Researcher: This site on the C-terminal domain of TonB from Moheibacter sediminis poses a double chemical problem: its strands have backbone groups that need hydrogen-bond partners, and its side chains mix greasy patches with charges.

The target sequence is: MIIYTIRQIQSNSDTQNEKPIIYTAIEKEAVFKGGDSKLNQYISQHLNIPESAHNFSGKVIVNFVVNEDGSVSNIEIKQTIPIELKNEIEKLFKNMPNWTPAKSEGKNVKMRKIFPVLFSGNE

The starting minibinder, with 76 residues, is: SEEEKEKEHEEEFLSVGDIALDLFEEIIKENKGKKKLPEFYVSVNGFEEVFTEKRIKRFEELFRKRFGNDYEITSQ

The predicted pose of the binder on its target:
């Protein structure tokens, strides 16, 4: 797992031999309660796979925000997949219980996650 | 074959990488006009075979090429 931190560079005229202020690394990532294995179990138990996608296999890359209160928002799937499957995945993520939020410098912070949902298909 | 697996990993890296860069651009655009963009965090999880150490550094270079005059990126 990789956590990227993106910061705006403080603008000034002195670029030689000066560094931007380096903030501390994130203290805790945003996690589904019980970790990725429980997240995959939750998806398996609650995702309705529509008839149009019962043979679908592969990875669906879901990006979403875990907010400071642990709620999930801004769910997006940029891949082309069967539209009914896309709608069901978005509904599943929208209705998820609150996550444990990410923490930085003693505060809860938003974290955007890029996560693969794996579909093995029927065989 | 190992060559076919590496080609698949490279294609997946580029695809996931493009998704991530587009997200960064959207976040930056949503905050355009503010004096200070708050720092933000993006987790890429479940791609360990694809995002090798070499590709992690390569992604940071892609970020710097696209955004590096105004934004910095670090990984953990």
């Amino acid at each position: 797992m990789i956590i990227y931190t993106i910061r705006q560079i403080q603008s000034n005229s002195d670029t030689q031999n000066e560094k931007p202020i380096i903030y501390t690394a994130i203290e805790k990532e945003a996690v589904f309660k019980g970790g990725d294995s429980k997240l995959n179990q939750y998806i398996s138990q609650h995702l309705n796979i529509p008839e149009s996608a019962h043979n679908f296999s592969g990875k669906v890359i879901v990006n979403f925000v875990v907010n400071e209160d642990g709620s999930v928002s801004n769910i997006e799937i940029k891949q082309t997949i069967p539209i009914e499957l896309k709608n069901e995945i978005e509904k599943l993520f929208k209705n998820m219980p609150n996550w444990t939020p990410a923490k930085s410098e003693g505060k809860n912070v938003k974290m955007r996650k890029i996560f693969p949902v794996l579909f093995s298909g029927n065989e | 074959s190992e060559e076919e697996k590496e080609k698949e990993h490279e294609e997946e890296f580029l695809s996931v990488g493009d998704i991530a860069l587009d997200l960064f651009e959207e976040i930056i655009k949503e905050n355009k006009g503010k004096k200070k963009l708050p720092e933000f965090y993006v987790s890429v999880n479940g791609f360990e075979e694809v995002f090798t150490e070499k590709r992690i550094k390569r992604f940071e270079e892609l970020f710097r090429k696209r955004f590096g005059n105004d934004y910095e990126i670090t990984s953990q």

How are mutations compared?

Modeller: Each variant is set against the parent, the best design so far. The structures, and every verdict of stronger, weaker or unchanged binding, are computed rather than measured. Residues belong to the binder unless called the target's.

Researcher: What does I73→A do in the second strand?

Modeller: It is predicted to bind worse. Isoleucine rests against target Y4 and I6, whereas alanine only grazes them and target T5. A lone methyl group probably leaves this hydrophobic patch underfilled.

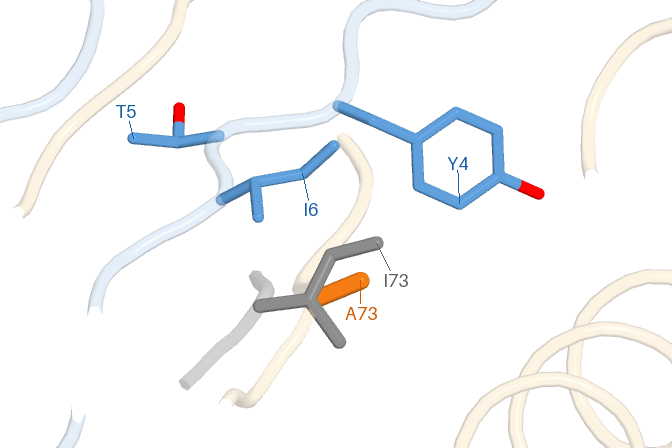
I73→A beside target Y4, T5 and I6, with the old side chain gray, the new one orange and target residues blue. In every panel, a dashed line is a polar contact in that particular model; the text goes by what most predictions agree on, which may be fewer bonds.

Researcher: And N69→Y, in the loop before that strand?

Modeller: Predicted affinity is about the same. Both side chains merely brush target I9, so the ring seems to find little to cover. The parent stays.

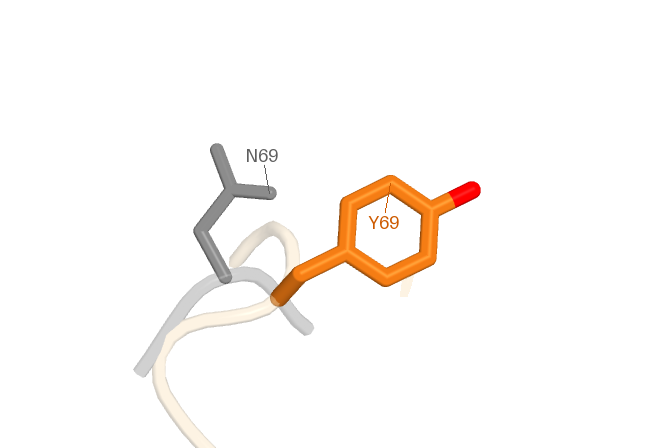
N69→Y, with no target residue near enough to draw.

Researcher: What about Y41→A in the first strand?

Modeller: Predicted affinity falls sharply. Tyrosine lies against target T5, I26, V109 and M111, and its backbone pairs with target R112. The alanine variant cannot be placed reliably, so its contacts are unknown, but losing a ring that bridges several target segments plausibly removes an anchor.

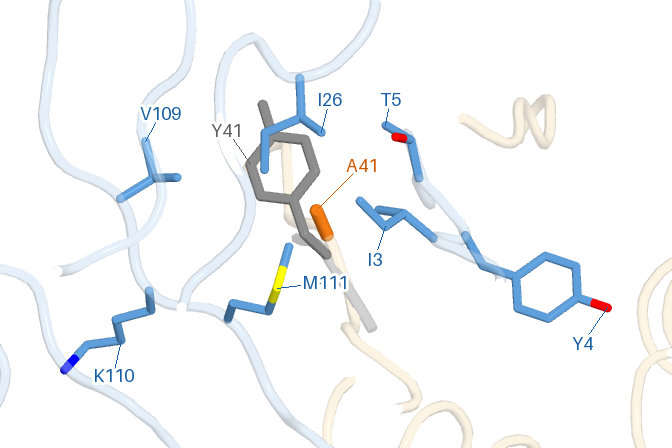
Y41→A laid onto the parent's pose, with target residues including T5, I26, V109 and M111.

Researcher: How does A20→Y fare in the first helix?

Modeller: It underperforms badly in silico. Alanine scarcely reaches target I114. Tyrosine makes fuller contact, but the hydrogen bonds from N45 to the backbone of target I114 and from E48 to that of target M1 disappear. The bulk may push the surrounding interface out of position.

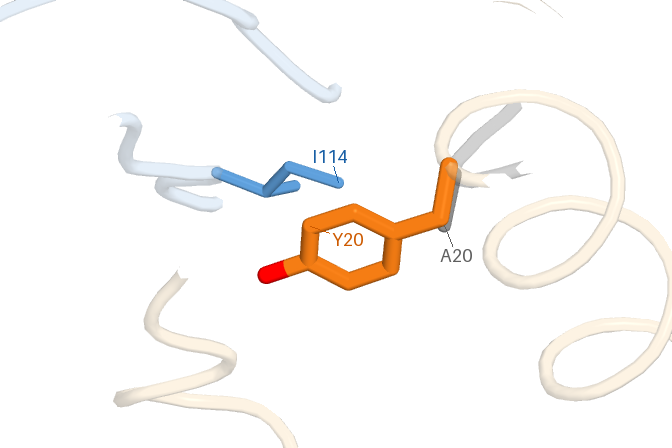
A20→Y beside target I114.

Researcher: And I56→W in the second helix?

Modeller: Predicted binding hardly changes. Tryptophan keeps the contact with target I2 and adds target Y4, while F51 loses target I2, and Y71 and I73 lose target I6. Gains and losses may cancel.

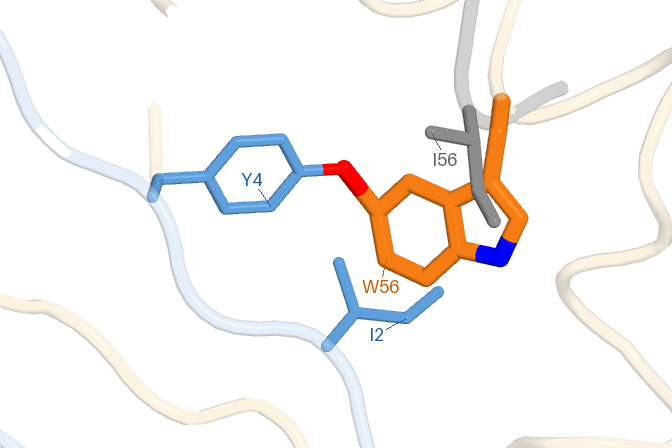
I56→W beside target I2 and Y4.

Researcher: What happens with I19→P in the first helix?

Modeller: It is predicted to impair binding. Isoleucine leans on target I61, while proline holds no consistent contact. Proline also lacks the amide hydrogen a helix uses, so local distortion may add to the loss.

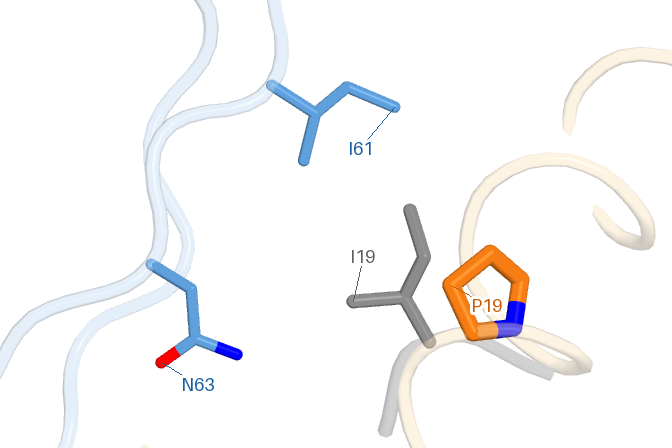
I19→P beside target I61 and N63.

Researcher: What of S75→K in the second strand?

Modeller: It roughly ties with the parent in silico. Either residue sits against target Y4, and lysine gains no salt bridge, so its charge appears to go unused.

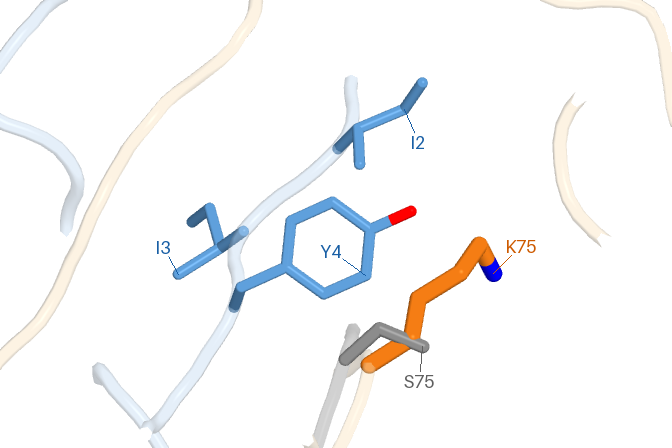
S75→K beside target I2, I3 and Y4.

Researcher: And E60→A in the second helix?

Modeller: It is predicted to bind far worse. Glutamate only skims target Y4, and the variant has no dependable placement. So slight a contact does not explain the result; a role in the binder's own fold is possible.

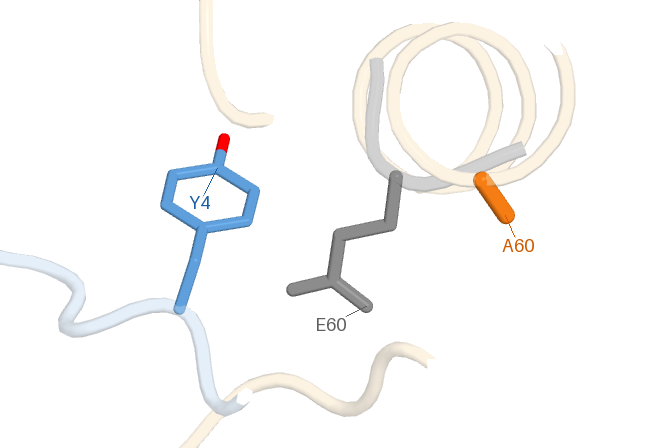
E60→A beside target Y4.

Researcher: What does F63→R do, further along that helix?

Modeller: Predicted affinity drops steeply. Phenylalanine covers target I6, whereas with arginine the arrangement of the complex is uncertain. A charged group is probably a poor substitute for a ring against this nonpolar side chain.

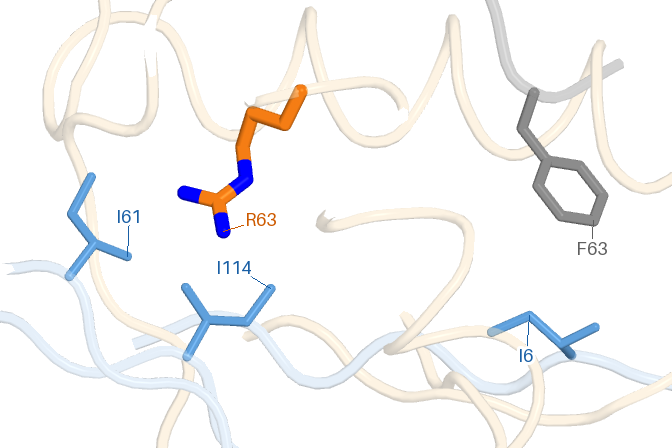
F63→R laid onto the parent's pose, with target I6, I61 and I114.

Researcher: How about A20→P?

Modeller: It is predicted to impair binding severely. Alanine lightly touches target I114, and no trustworthy complex emerges with proline. Taken with the tyrosine result, this suggests the position needs a residue that is both small and comfortable in a helix.

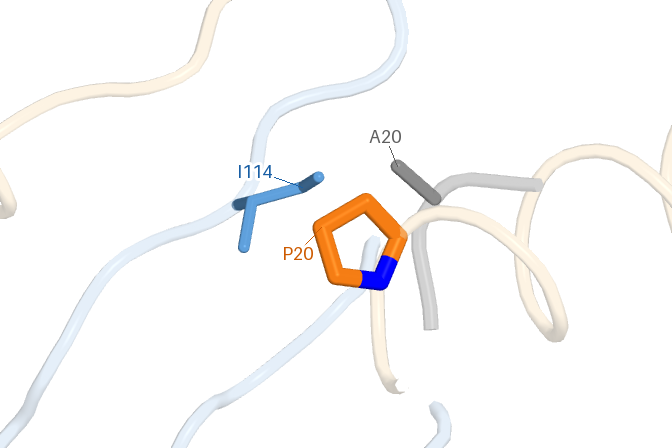
A20→P beside target I114.

Researcher: And Q76→W, at the binder's C-terminus?

Modeller: Predicted affinity holds about level. Both residues pair with the backbone of target I3. Tryptophan adds contact with target T5 and T24 but gives up glutamine's contact and hydrogen bond with target I26, apparently an even trade. The starting design remains the parent.

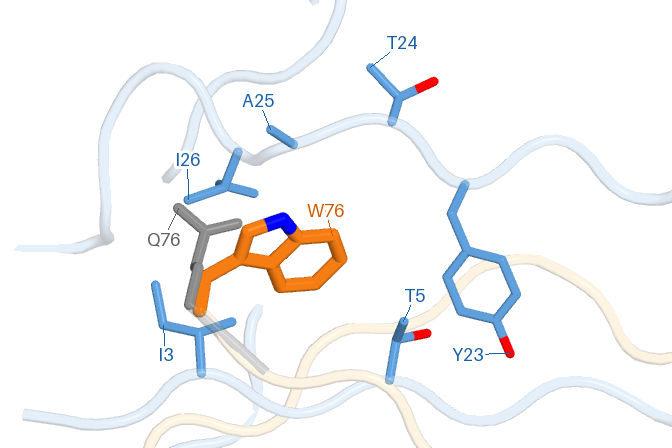
Q76→W with target residues including I3, T5, T24, A25 and I26.

Researcher: What does N45→S do in the first strand?

Modeller: It is predicted to bind better, and becomes the parent. Serine preserves the backbone hydrogen bond with target I114 and newly touches target M1. The shorter side chain may fit more easily where these target segments meet.

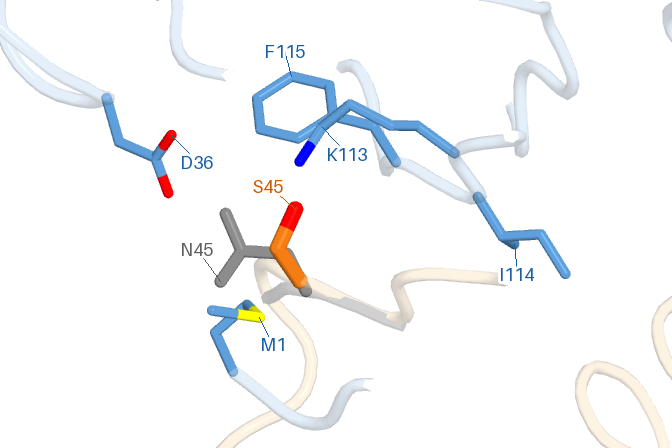
N45→S with target residues including M1, K113, I114 and F115.

Researcher: On that parent, how does I73→V fare?

Modeller: Predicted binding is essentially unchanged, so isoleucine stays. Valine retains contact with target Y4 but loses target I6, and E60 slips off target Y4. Unlike alanine, valine may keep enough bulk for this patch.

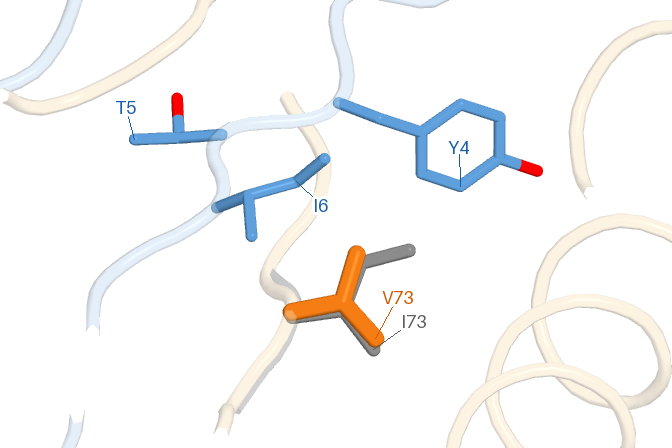
I73→V beside target Y4, T5 and I6.

Researcher: And V42→I in the first strand?

Modeller: Predicted affinity rises, and the mutation is carried forward. Both residues pair with the backbone of target Y4 and touch target I114, though isoleucine loses valine's contact with target R112. Y41 gains a hydrogen bond to target S104, while F40 loses target I6 and V44 loses target I114. The extra carbon may fill space better, but these mixed changes leave the cause unclear.

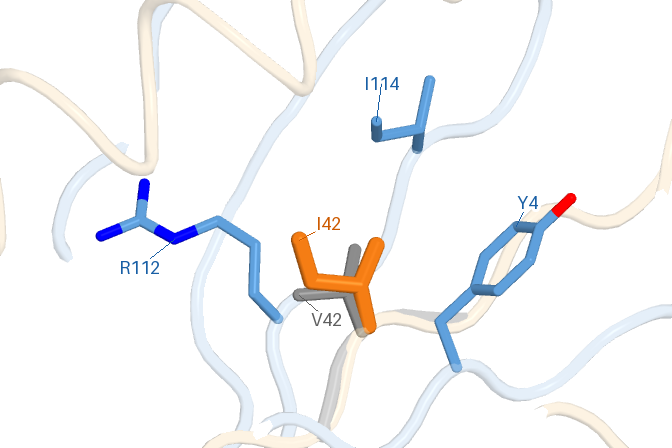
V42→I beside target Y4, R112 and I114.

Researcher: What does I73→V do when the parent carries V42→I + N45→S?

Modeller: Here it outperforms the parent in silico and is kept. Valine again holds target Y4 and releases target I6. This time F24 gains contact with target T5 and E72 forms a salt bridge with target R7, although the hydrogen bonds from Y41 to target S104 and from E72 to target Y23 go, as does E60's contact with target Y4. The two backgrounds differ only at position 42, so a larger residue there may complement a smaller one here.

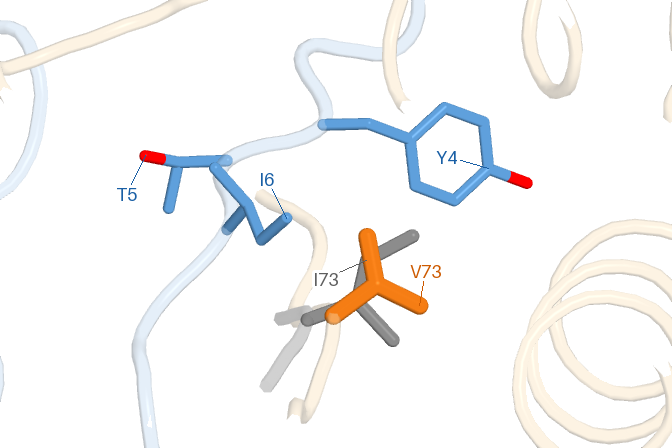
I73→V with target Y4, T5 and I6.

Researcher: What about its neighbour, T74→S?

Modeller: Predicted affinity stays much the same. The backbone hydrogen bond with target T5 persists, and threonine's methyl group seems dispensable.

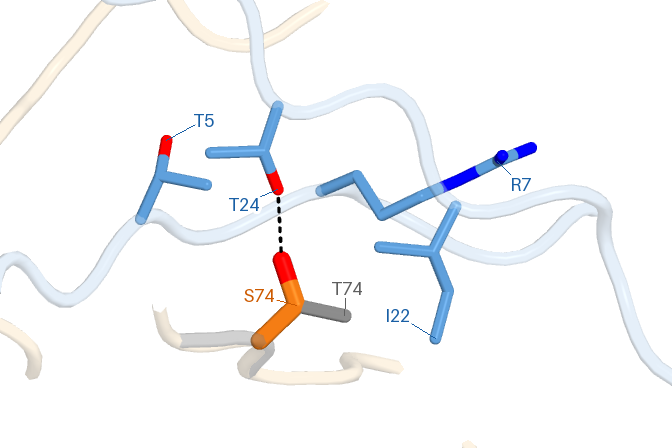
T74→S beside target T5, R7, I22 and T24.

Researcher: And T74→I?

Modeller: It is predicted to bind about as well as the parent, which is retained. Isoleucine keeps the backbone bond and reaches target R7 and Y23, while L37 loses side-chain contact with target Q8, and Q76 with target I3. Backbone pairing appears to matter more here than side-chain identity.

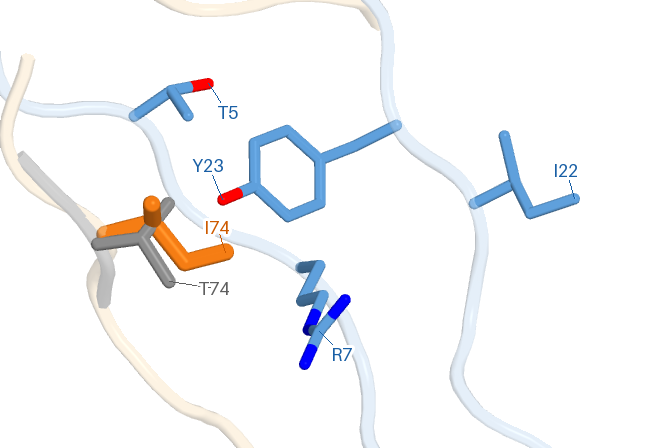
T74→I beside target T5, R7, I22 and Y23.

Researcher: Which design is best overall?

Modeller: The one with V42→I + N45→S + I73→V, which is predicted to bind far better than the start.

Its sequence is: SEEEKEKEHEEEFLSVGDIALDLFEEIIKENKGKKKLPEFYISVSGFEEVFTEKRIKRFEELFRKRFGNDYEVTSQ

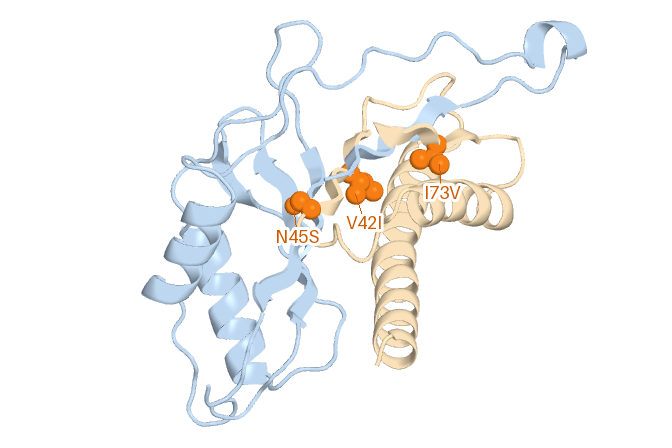
The final complex, with the target pale blue, the binder pale orange and the side chains from V42→I + N45→S + I73→V as orange spheres.

Researcher: What does this target want from a binder?

Modeller: The predictions favor backbone pairing backed by well-fitted hydrophobic side chains. Binder residues 41 to 45 pair with target I2 and Y4 on one side and target R112 and I114 on the other, while the second strand pairs with target I3, T5 and R7.

On that framework, they favor aromatic rings at 41 and 63, isoleucine at 19 and 42, and a small serine at 45. Position 73 suits a branched hydrophobic residue against target Y4, preferably valine once 42 is isoleucine. Alanine at 20 and glutamate at 60 are worth keeping despite their slight contacts in the starting design. Positions 56, 69, 74, 75 and 76 tolerate the substitutions tried, without clear predicted gain.

The predictions disfavor proline at 19 or 20, bulk at 20, positive charge at 63, and trimming 41, 60 or 73 to alanine.